Scientist: The target is 4a-hydroxytetrahydrobiopterin dehydratase from Jeotgalibacillus: MTLTIQEVKDRLSTLLDWEMNDEGQIQKNFSFESFQDGLHFLNQAAQEAERRGYTPCLSILGETVRIQLNTQGEEGFTENHFGLAHALERLYPDSSDF

The starting antibody Fv is: VH: EVQLVESGGGLVQPGKSLKLSCEASGFTFSSSSMHWVRQAPGRGLESVAYINKDGSIIKYADAVKGRFTVSRDNAKNLLFLQMNILKSEDTAMYYCARESKFRFYWGQGTMVTVSS VL: DIQMTQSPSSLPASLGDRVTINCQASQDISKFLNWYQQKPGKAPKLLIYYAKKLADGVPSRFSGSGSGRDSSFTISSLESEDIGSYYCQQILDELSTFGPGTKLEIK

Folding the sequences together gives this model.
Amino acid sequence: MTLTIQEVKDRLSTLLDWEMNDEGQIQKNFSFESFQDGLHFLNQAAQEAERRGYTPCLSILGETVRIQLNTQGEEGFTENHFGLAHALERLYPDSSDF
Amino acid sequence: EVQLVESGGGLVQPGKSLKLSCEASGFTFSSSSMHWVRQAPGRGLESVAYINKDGSIIKYADAVKGRFTVSRDNAKNLLFLQMNILKSEDTAMYYCARESKFRFYWGQGTMVTVSS
Amino acid sequence: DIQMTQSPSSLPASLGDRVTINCQASQDISKFLNWYQQKPGKAPKLLIYYAKKLADGVPSRFSGSGSGRDSSFTISSLESEDIGSYYCQQILDELSTFGPGTKLEIK
Repeated sequence: MTLTIQEVKDRLSTLLDWEMNDEGQIQKNFSFESFQDGLHFLNQAAQEAERRGYTPCLSILGETVRIQLNTQGEEGFTENHFGLAHALERLYPDSSDF
Repeated sequence: EVQLVESGGGLVQPGKSLKLSCEASGFTFSSSSMHWVRQAPGRGLESVAYINKDGSIIKYADAVKGRFTVSRDNAKNLLFLQMNILKSEDTAMYYCARESKFRFYWGQGTMVTVSS
Repeated sequence: DIQMTQSPSSLPASLGDRVTINCQASQDISKFLNWYQQKPGKAPKLLIYYAKKLADGVPSRFSGSGSGRDSSFTISSLESEDIGSYYCQQILDELSTFGPGTKLEIK
């Protein structure tokens, strides 16, 4: 079920450092200590996304993985988009605590 | 590429009515929430009305409730503001604005002057 | 309605100064806050959206910070073309609201 703009704003309010870019995608950059750690995370993200039935834009440059969620087929955002965002936050090691 | 062109402003006496139009191009109008925002001369910005993509949700500022009606024609890419029982405090530049990607895209405005 | 306040209401400053304008919301608005510049007789120009993202074509001397109820806008080194009025805007609600504005003037 497609979320309203107010529901999208509410969901983003519960996520830290996720944002909407100029192309209308919801995205976050995740930083890692190494390229290999980033690649591992990117593979985990791809598995979570496929379990949820869609293919987000995933990219890596150096030690930074970018996850971009988009609305395939012009349907708007759904709970599954934000479910993925929360799942990735659980998978992401919190290196900022050090 | 996004264009919003307001029209219908002018000089009008208190108690009379005026209808503003906003013609939209360069985006999918039927998928966007739209706003009317006004600014009295020398004053700040004030939201007047909100209408969602299909008109099922409409909100008004308290100062205009019961007097103003926002509507849209998605087939013609038009946004409207019907202003009834105009008061001198309604004198302002009226802007049409599209909400997308957590920001407003503004027209150039149309001036409404309510004076005896 | 979410009420927005701004301080200061008027800000005299010299070229090259670092300028900061503060905005406060009556409730938590997360990052749904924008900053505009307005020149006399012109429509508002978006400078900052989503609390800290720079709009296209806006010089990097402009920045935004904060979230929740308290936000600020900074010009790192004031230039003559920066004179005008500045407004914050919450866009969390369907009917958005604006701060009362800050008039930035050259001393």

Colleague: All the complexes are modelled, so both structures and binding outcomes are predictions rather than measurements.

Scientist: Numbering each chain sequentially, with H: for heavy, L: for light and no prefix for the target, what does H:K101A in CDR-H3 do?

Colleague: It ranks about level with the start, which remains the parent sequence, the one each candidate builds on. H:Lys101 rests against the target's Met20 and Gly24, while the shorter alanine reaches only Met20. L:Glu94 also loses its packing against Gln6. The long, charged side chain seems dispensable here.

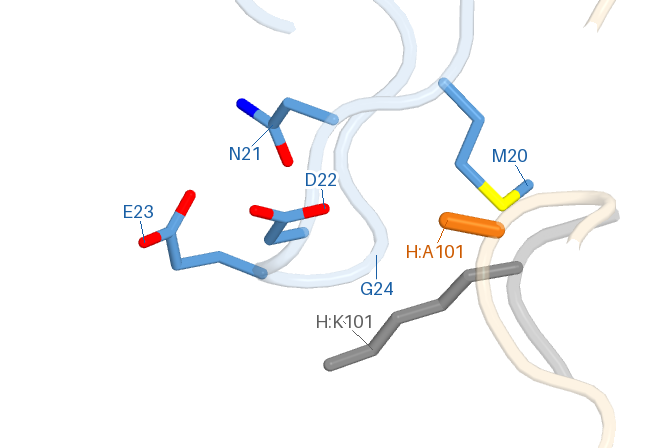
H:K101A is shown near target Met20 and Gly24, with the old side chain gray, the new one orange and target residues blue. The close-ups each come from a single predicted structure, whose polar contacts are dashed; the text counts only contacts that most of the models share.

Scientist: What about L:Y49R, in the framework?

Colleague: Predicted binding is essentially unchanged, so the tyrosine stays. Its hydrogen bond to Asp22 becomes a salt bridge, and the arginine also hydrogen-bonds to the backbone of Met20 and Asn21. The charges match, but added contacts need not bring a net gain.

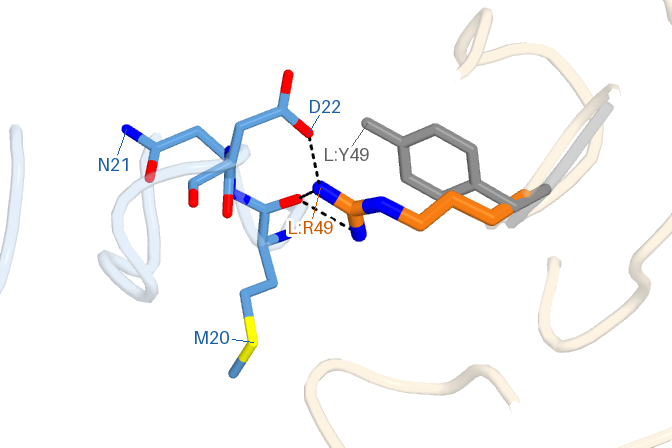
L:Y49R is shown with target Met20, Asn21 and Asp22.

Scientist: And H:F102M, in CDR-H3?

Colleague: That candidate is a poorer predicted binder and is dropped. H:Phe102 lies against Val8, Lys9, Leu12 and Met20, a largely hydrophobic patch. With methionine, the model cannot place the antibody reliably. Methionine is hydrophobic too, so the patch probably favors the broad, rigid shape of a ring.

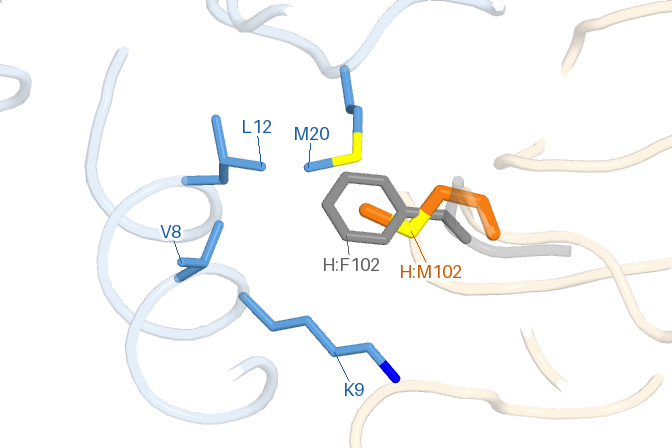
H:F102M is shown with target Val8, Lys9, Leu12 and Met20.

Scientist: How does H:F102D/L:L92W fare?

Colleague: It ranks lower, and neither mutation is kept. The parent sequence has the phenylalanine packing and a backbone hydrogen bond from L:Leu92, in CDR-L3, to Gln6. The candidate has no dependable binding mode. Burying aspartate's charge among hydrophobic residues is plausibly costly, though the bulky tryptophan may contribute.

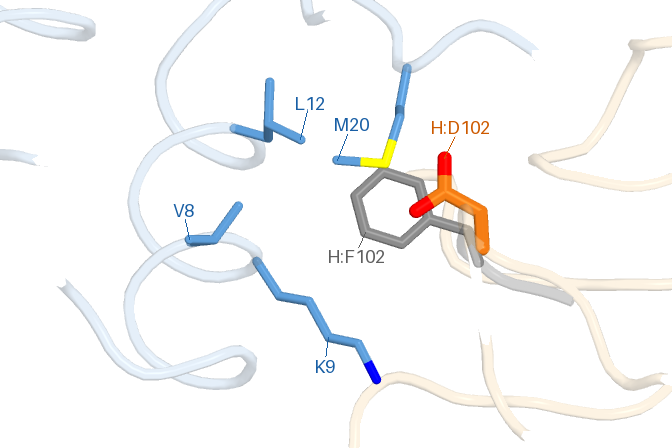
H:F102D is overlaid on the parent sequence's pose, near target Val8, Lys9, Leu12 and Met20.

Scientist: What happens with L:L92R/L:E94D, both in CDR-L3?

Colleague: Predicted binding is stronger, and this becomes the parent sequence. L:Arg92 keeps the backbone hydrogen bond to Gln6, adds a further hydrogen bond to it and forms a salt bridge with Asp10. L:Asp94 packs against Gln6 as the glutamate does, and also hydrogen-bonds to it. Both seem suited to this polar helix surface, but their contributions cannot be separated.

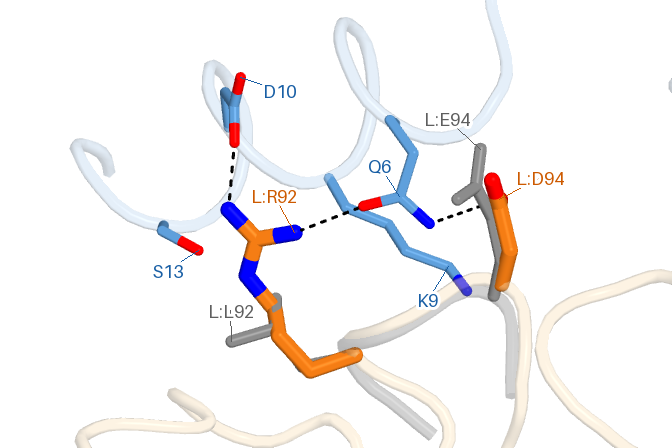
L:L92R/L:E94D is shown with target Gln6, Lys9, Asp10 and Ser13.

Scientist: What does L:K31R do in CDR-L1?

Colleague: The predicted effect is neutral, so it is not adopted. L:Lys31 only grazes Asp17 in this parent sequence, whereas arginine forms a salt bridge with Glu19. The cost of taking those charges out of water may offset their attraction.

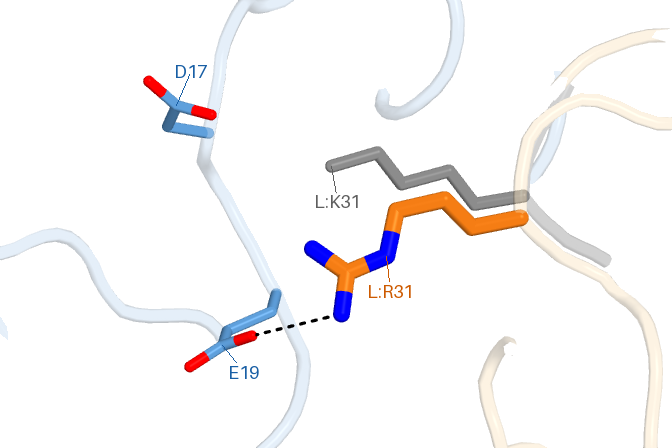
L:K31R is shown with target Asp17 and Glu19.

Scientist: And H:R103S/L:Y50H/L:I91L?

Colleague: By the model, it is far less likely to bind, and it is discarded. In the parent sequence, H:Arg103 forms a salt bridge with Asp22, L:Tyr50 hydrogen-bonds to the Trp18 backbone and leans on Glu19, and the L:Ile91 backbone bonds to Lys9. No trustworthy complex emerges afterward. Serine lacks the charge and histidine the reach of the residues they replace, but no single cause is isolated.

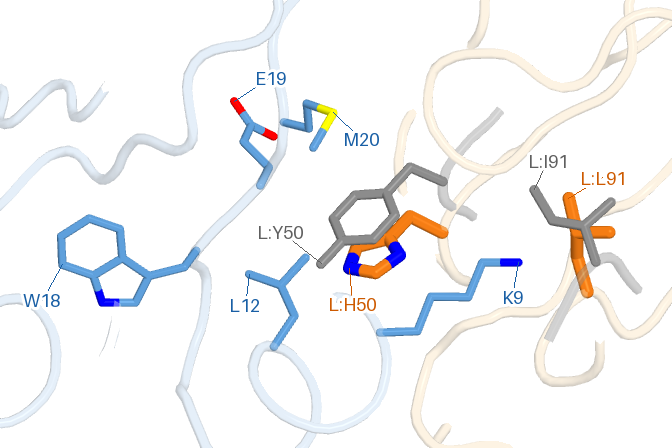
L:Y50H/L:I91L is shown with target Lys9, Trp18 and Glu19.

Scientist: How about H:F102W?

Colleague: It ranks about the same, and phenylalanine is retained. Either ring sits against Lys9, Leu12 and Met20. The patch apparently accepts a larger aromatic side chain without rewarding the extra size.

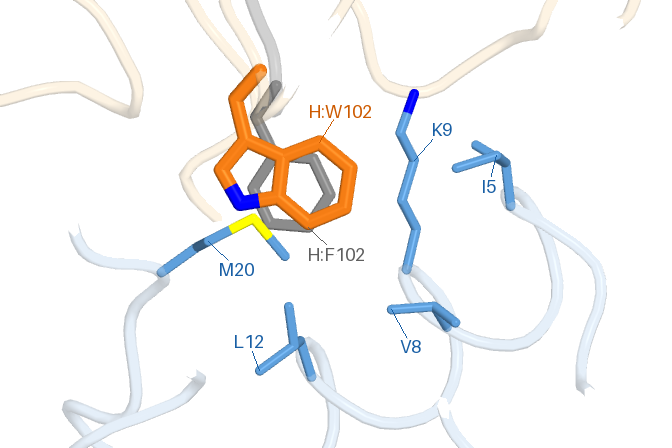
H:F102W is shown with target Lys9, Leu12 and Met20.

Scientist: What comes of H:T28M/H:F102V/L:Y50P?

Colleague: Predicted binding is much weaker, so the parent sequence stands. H:Thr28, in CDR-H1, only brushes Glu74, but the two aromatic residues cover the hydrophobic patch and the Trp18 and Glu19 region. The candidate's placement is uncertain. Valine offers less surface, and proline removes the tyrosine hydroxyl and may distort CDR-L2, so either could be responsible.

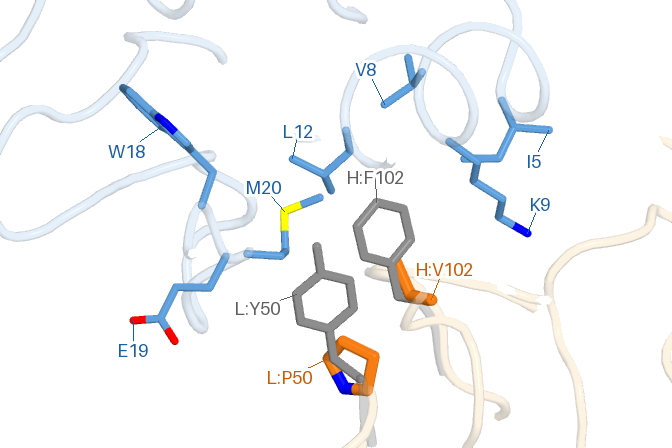
H:F102V/L:Y50P is overlaid on the parent sequence's pose, near target Leu12, Trp18, Glu19 and Met20.

Scientist: And H:F102Y/L:D94Y?

Colleague: It is a far poorer predicted binder and is set aside. The model offers no reliable arrangement to compare with the H:Phe102 packing and the L:Asp94 hydrogen bond to Gln6. A hydroxyl may sit badly in the hydrophobic patch, or a large ring may crowd Gln6. This pair cannot tell us which.

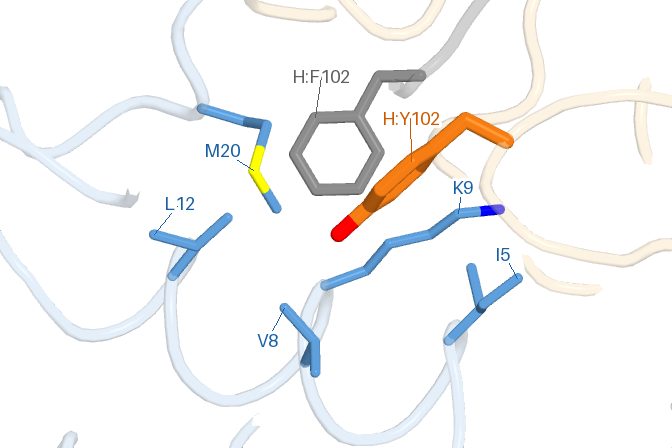
H:F102Y is shown with target Lys9, Leu12 and Met20.

Scientist: What about H:T28I/L:R92T/L:D94H?

Colleague: The predicted effect is strongly negative, and nothing carries forward. H:Thr28 is marginal to the interface, whereas L:Arg92 and L:Asp94 both hold Gln6, and the arginine pairs with Asp10. The candidate has no convincing docked position. Threonine cannot make that salt bridge and histidine changes shape and charge, so I suspect the CDR-L3 mutations.

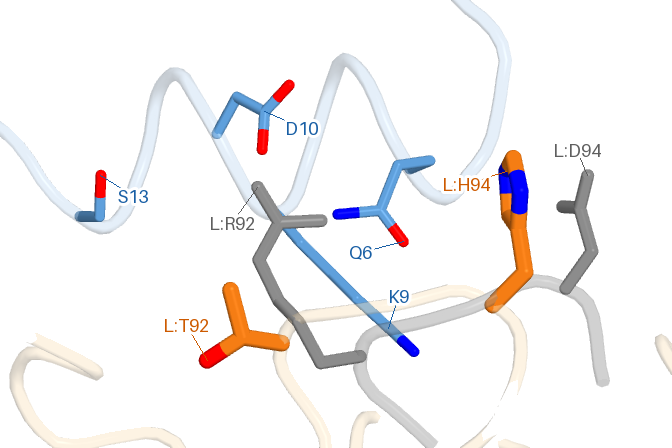
L:R92T/L:D94H is shown with target Gln6 and Asp10.

Scientist: How does H:S31L/L:I91F compare?

Colleague: It is about as likely to bind, by the model, and is not taken up. In CDR-H1, H:Ser31 skims Glu74, and leucine finds no lasting contact. L:Phe91 preserves the backbone hydrogen bond to Lys9 and adds packing against it. A bond made by the backbone can evidently survive a side-chain swap.

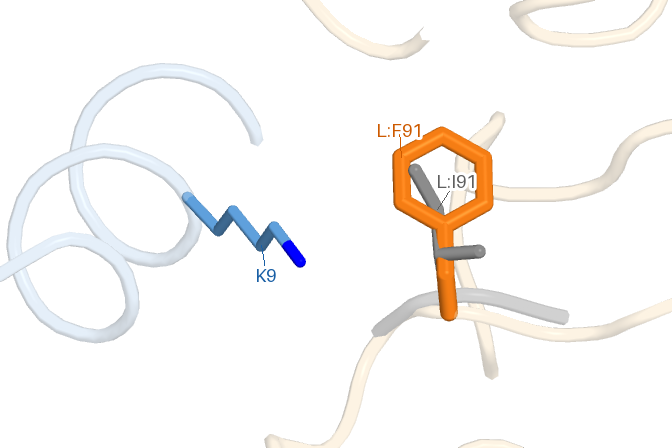
L:I91F is shown with target Lys9.

Scientist: And H:T28I alone?

Colleague: The ranking hardly moves, and threonine stays. Both residues make only glancing contact with Glu74. This supports the inference that the CDR-L3 mutations account for the loss with H:T28I/L:R92T/L:D94H.

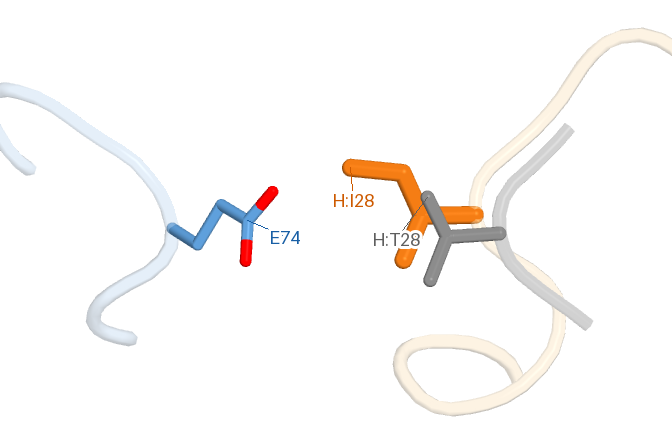
H:T28I is shown with target Glu74.

Scientist: What does H:K101A do on the current parent sequence?

Colleague: Here it ranks higher and becomes the new parent sequence. The lysine hydrogen-bonds to the Asp22 backbone and touches Gly24, and alanine trades these contacts for packing against Met20. A methyl group suits that nonpolar neighbor, but the same contact brings no gain in the starting design. The benefit therefore seems to depend on the altered CDR-L3, in a way the contacts don't explain.

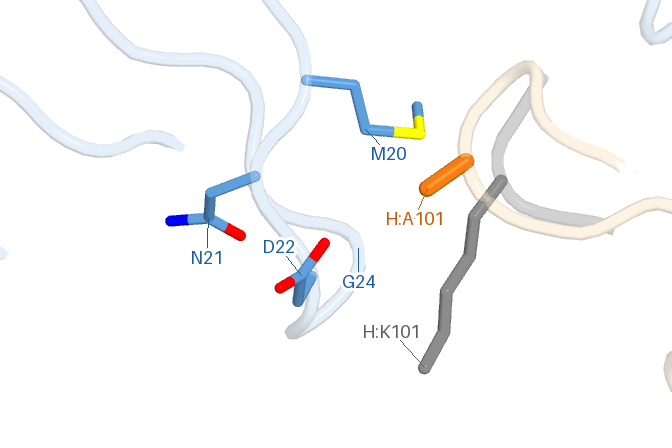
H:K101A is shown with target Met20, Asp22 and Gly24.

Scientist: What about H:S31K/H:R103K/L:D93N?

Colleague: It is a better predicted binder and takes over as the parent sequence. Neither serine nor lysine at H:31 makes steady contact, H:Lys103 keeps the salt bridge with Asp22, and L:Asn93 grazes Gln6 and Lys9 just as aspartate does. The contacts leave the gain unexplained. A more positive antibody might suit this acidic site, but no one mutation can take the credit.

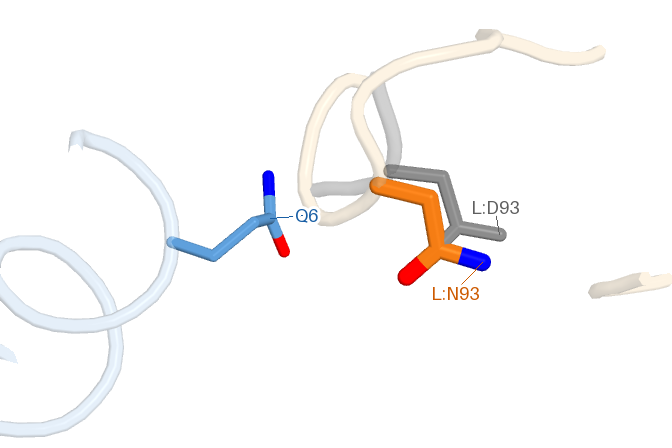
L:D93N is shown with target Gln6.

Scientist: And H:E99D/L:S30N/L:F32V?

Colleague: It ranks far lower and is rejected. In the parent sequence, H:Glu99 forms a salt bridge with Lys9, L:Phe32 presses against that lysine, and L:Ser30 hydrogen-bonds to Ser13. The model cannot settle on a complex for the candidate. Aspartate and valine may both fall short of Lys9, and asparagine may fit poorly beside Ser13.

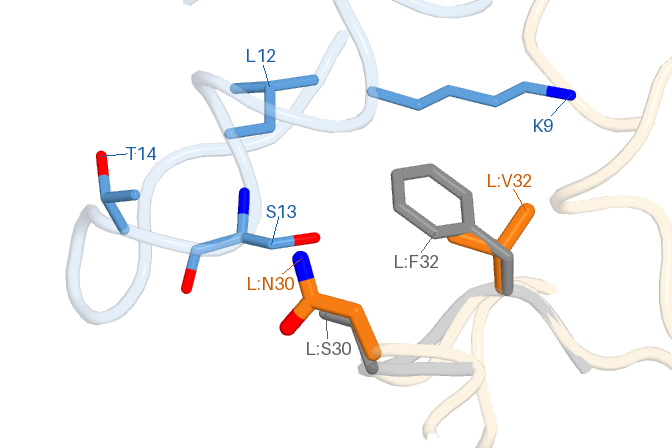
L:S30N/L:F32V is overlaid on the parent sequence's pose, near target Lys9 and Ser13.

Scientist: How does H:S100T/L:K53R fare?

Colleague: Predicted binding is weaker, so neither is kept. Position H:100 has no stable target contact either way, and L:Arg53, in CDR-L2, retains lysine's packing and salt bridge with Glu19. However, L:Ser30 loses its hydrogen bond to Ser13, which suggests that even conservative mutations can shift the fit elsewhere.

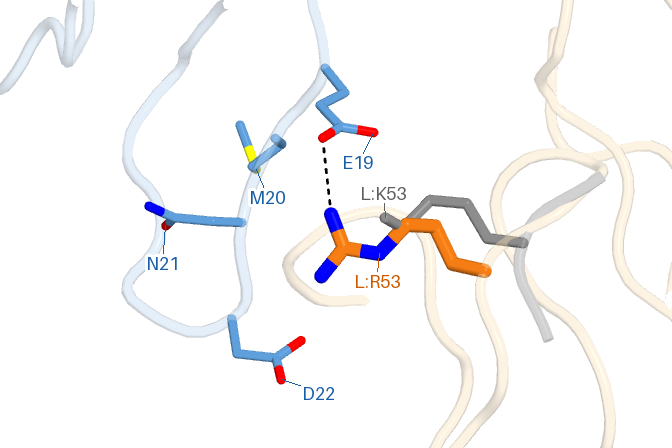
L:K53R is shown with target Glu19, Met20, Asn21 and Asp22.

Scientist: Which design is best overall?

Colleague: The one carrying H:S31K/H:K101A/H:R103K/L:L92R/L:D93N/L:E94D. It is a far better predicted binder than the start, with moderate confidence in its modelled interface. Its sequence is: VH: EVQLVESGGGLVQPGKSLKLSCEASGFTFSKSSMHWVRQAPGRGLESVAYINKDGSIIKYADAVKGRFTVSRDNAKNLLFLQMNILKSEDTAMYYCARESAFKFYWGQGTMVTVSS VL: DIQMTQSPSSLPASLGDRVTINCQASQDISKFLNWYQQKPGKAPKLLIYYAKKLADGVPSRFSGSGSGRDSSFTISSLESEDIGSYYCQQIRNDLSTFGPGTKLEIK

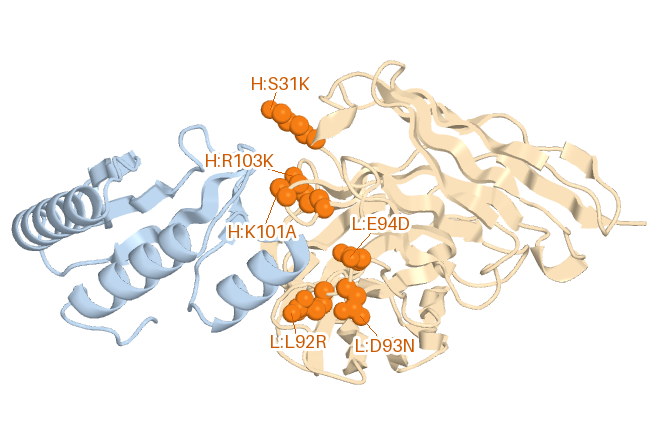
The final complex is shown with the target pale blue, the binder pale orange and side chains that differ from the start as orange spheres.

Scientist: So what does this target want from a binder?

Colleague: The predictions favor phenylalanine or tryptophan at H:102, against Lys9, Leu12 and Met20. Lys9 is also held by the charge of H:Glu99, the ring of L:Phe32 and the backbone of L:Ile91. Along the same helix, they favor L:Arg92 and L:Asp94 together for Gln6 and Asp10, with the small, polar L:Ser30 at Ser13.

On the neighboring acidic stretch, the best model puts positive side chains at L:31, L:53 and H:103, facing Asp17, Glu19 and Asp22 respectively, while L:Tyr50 bonds to the Trp18 backbone. Alanine is favored at H:101 once L:Arg92 and L:Asp94 are present.

The predictions argue against losing the ring at H:102, and against combinations that replace L:Tyr50, shorten the side chains around Lys9 or disrupt the polar contacts with Gln6. An extra salt bridge alone, as from arginine at L:31 or L:49, brings no clear predicted gain.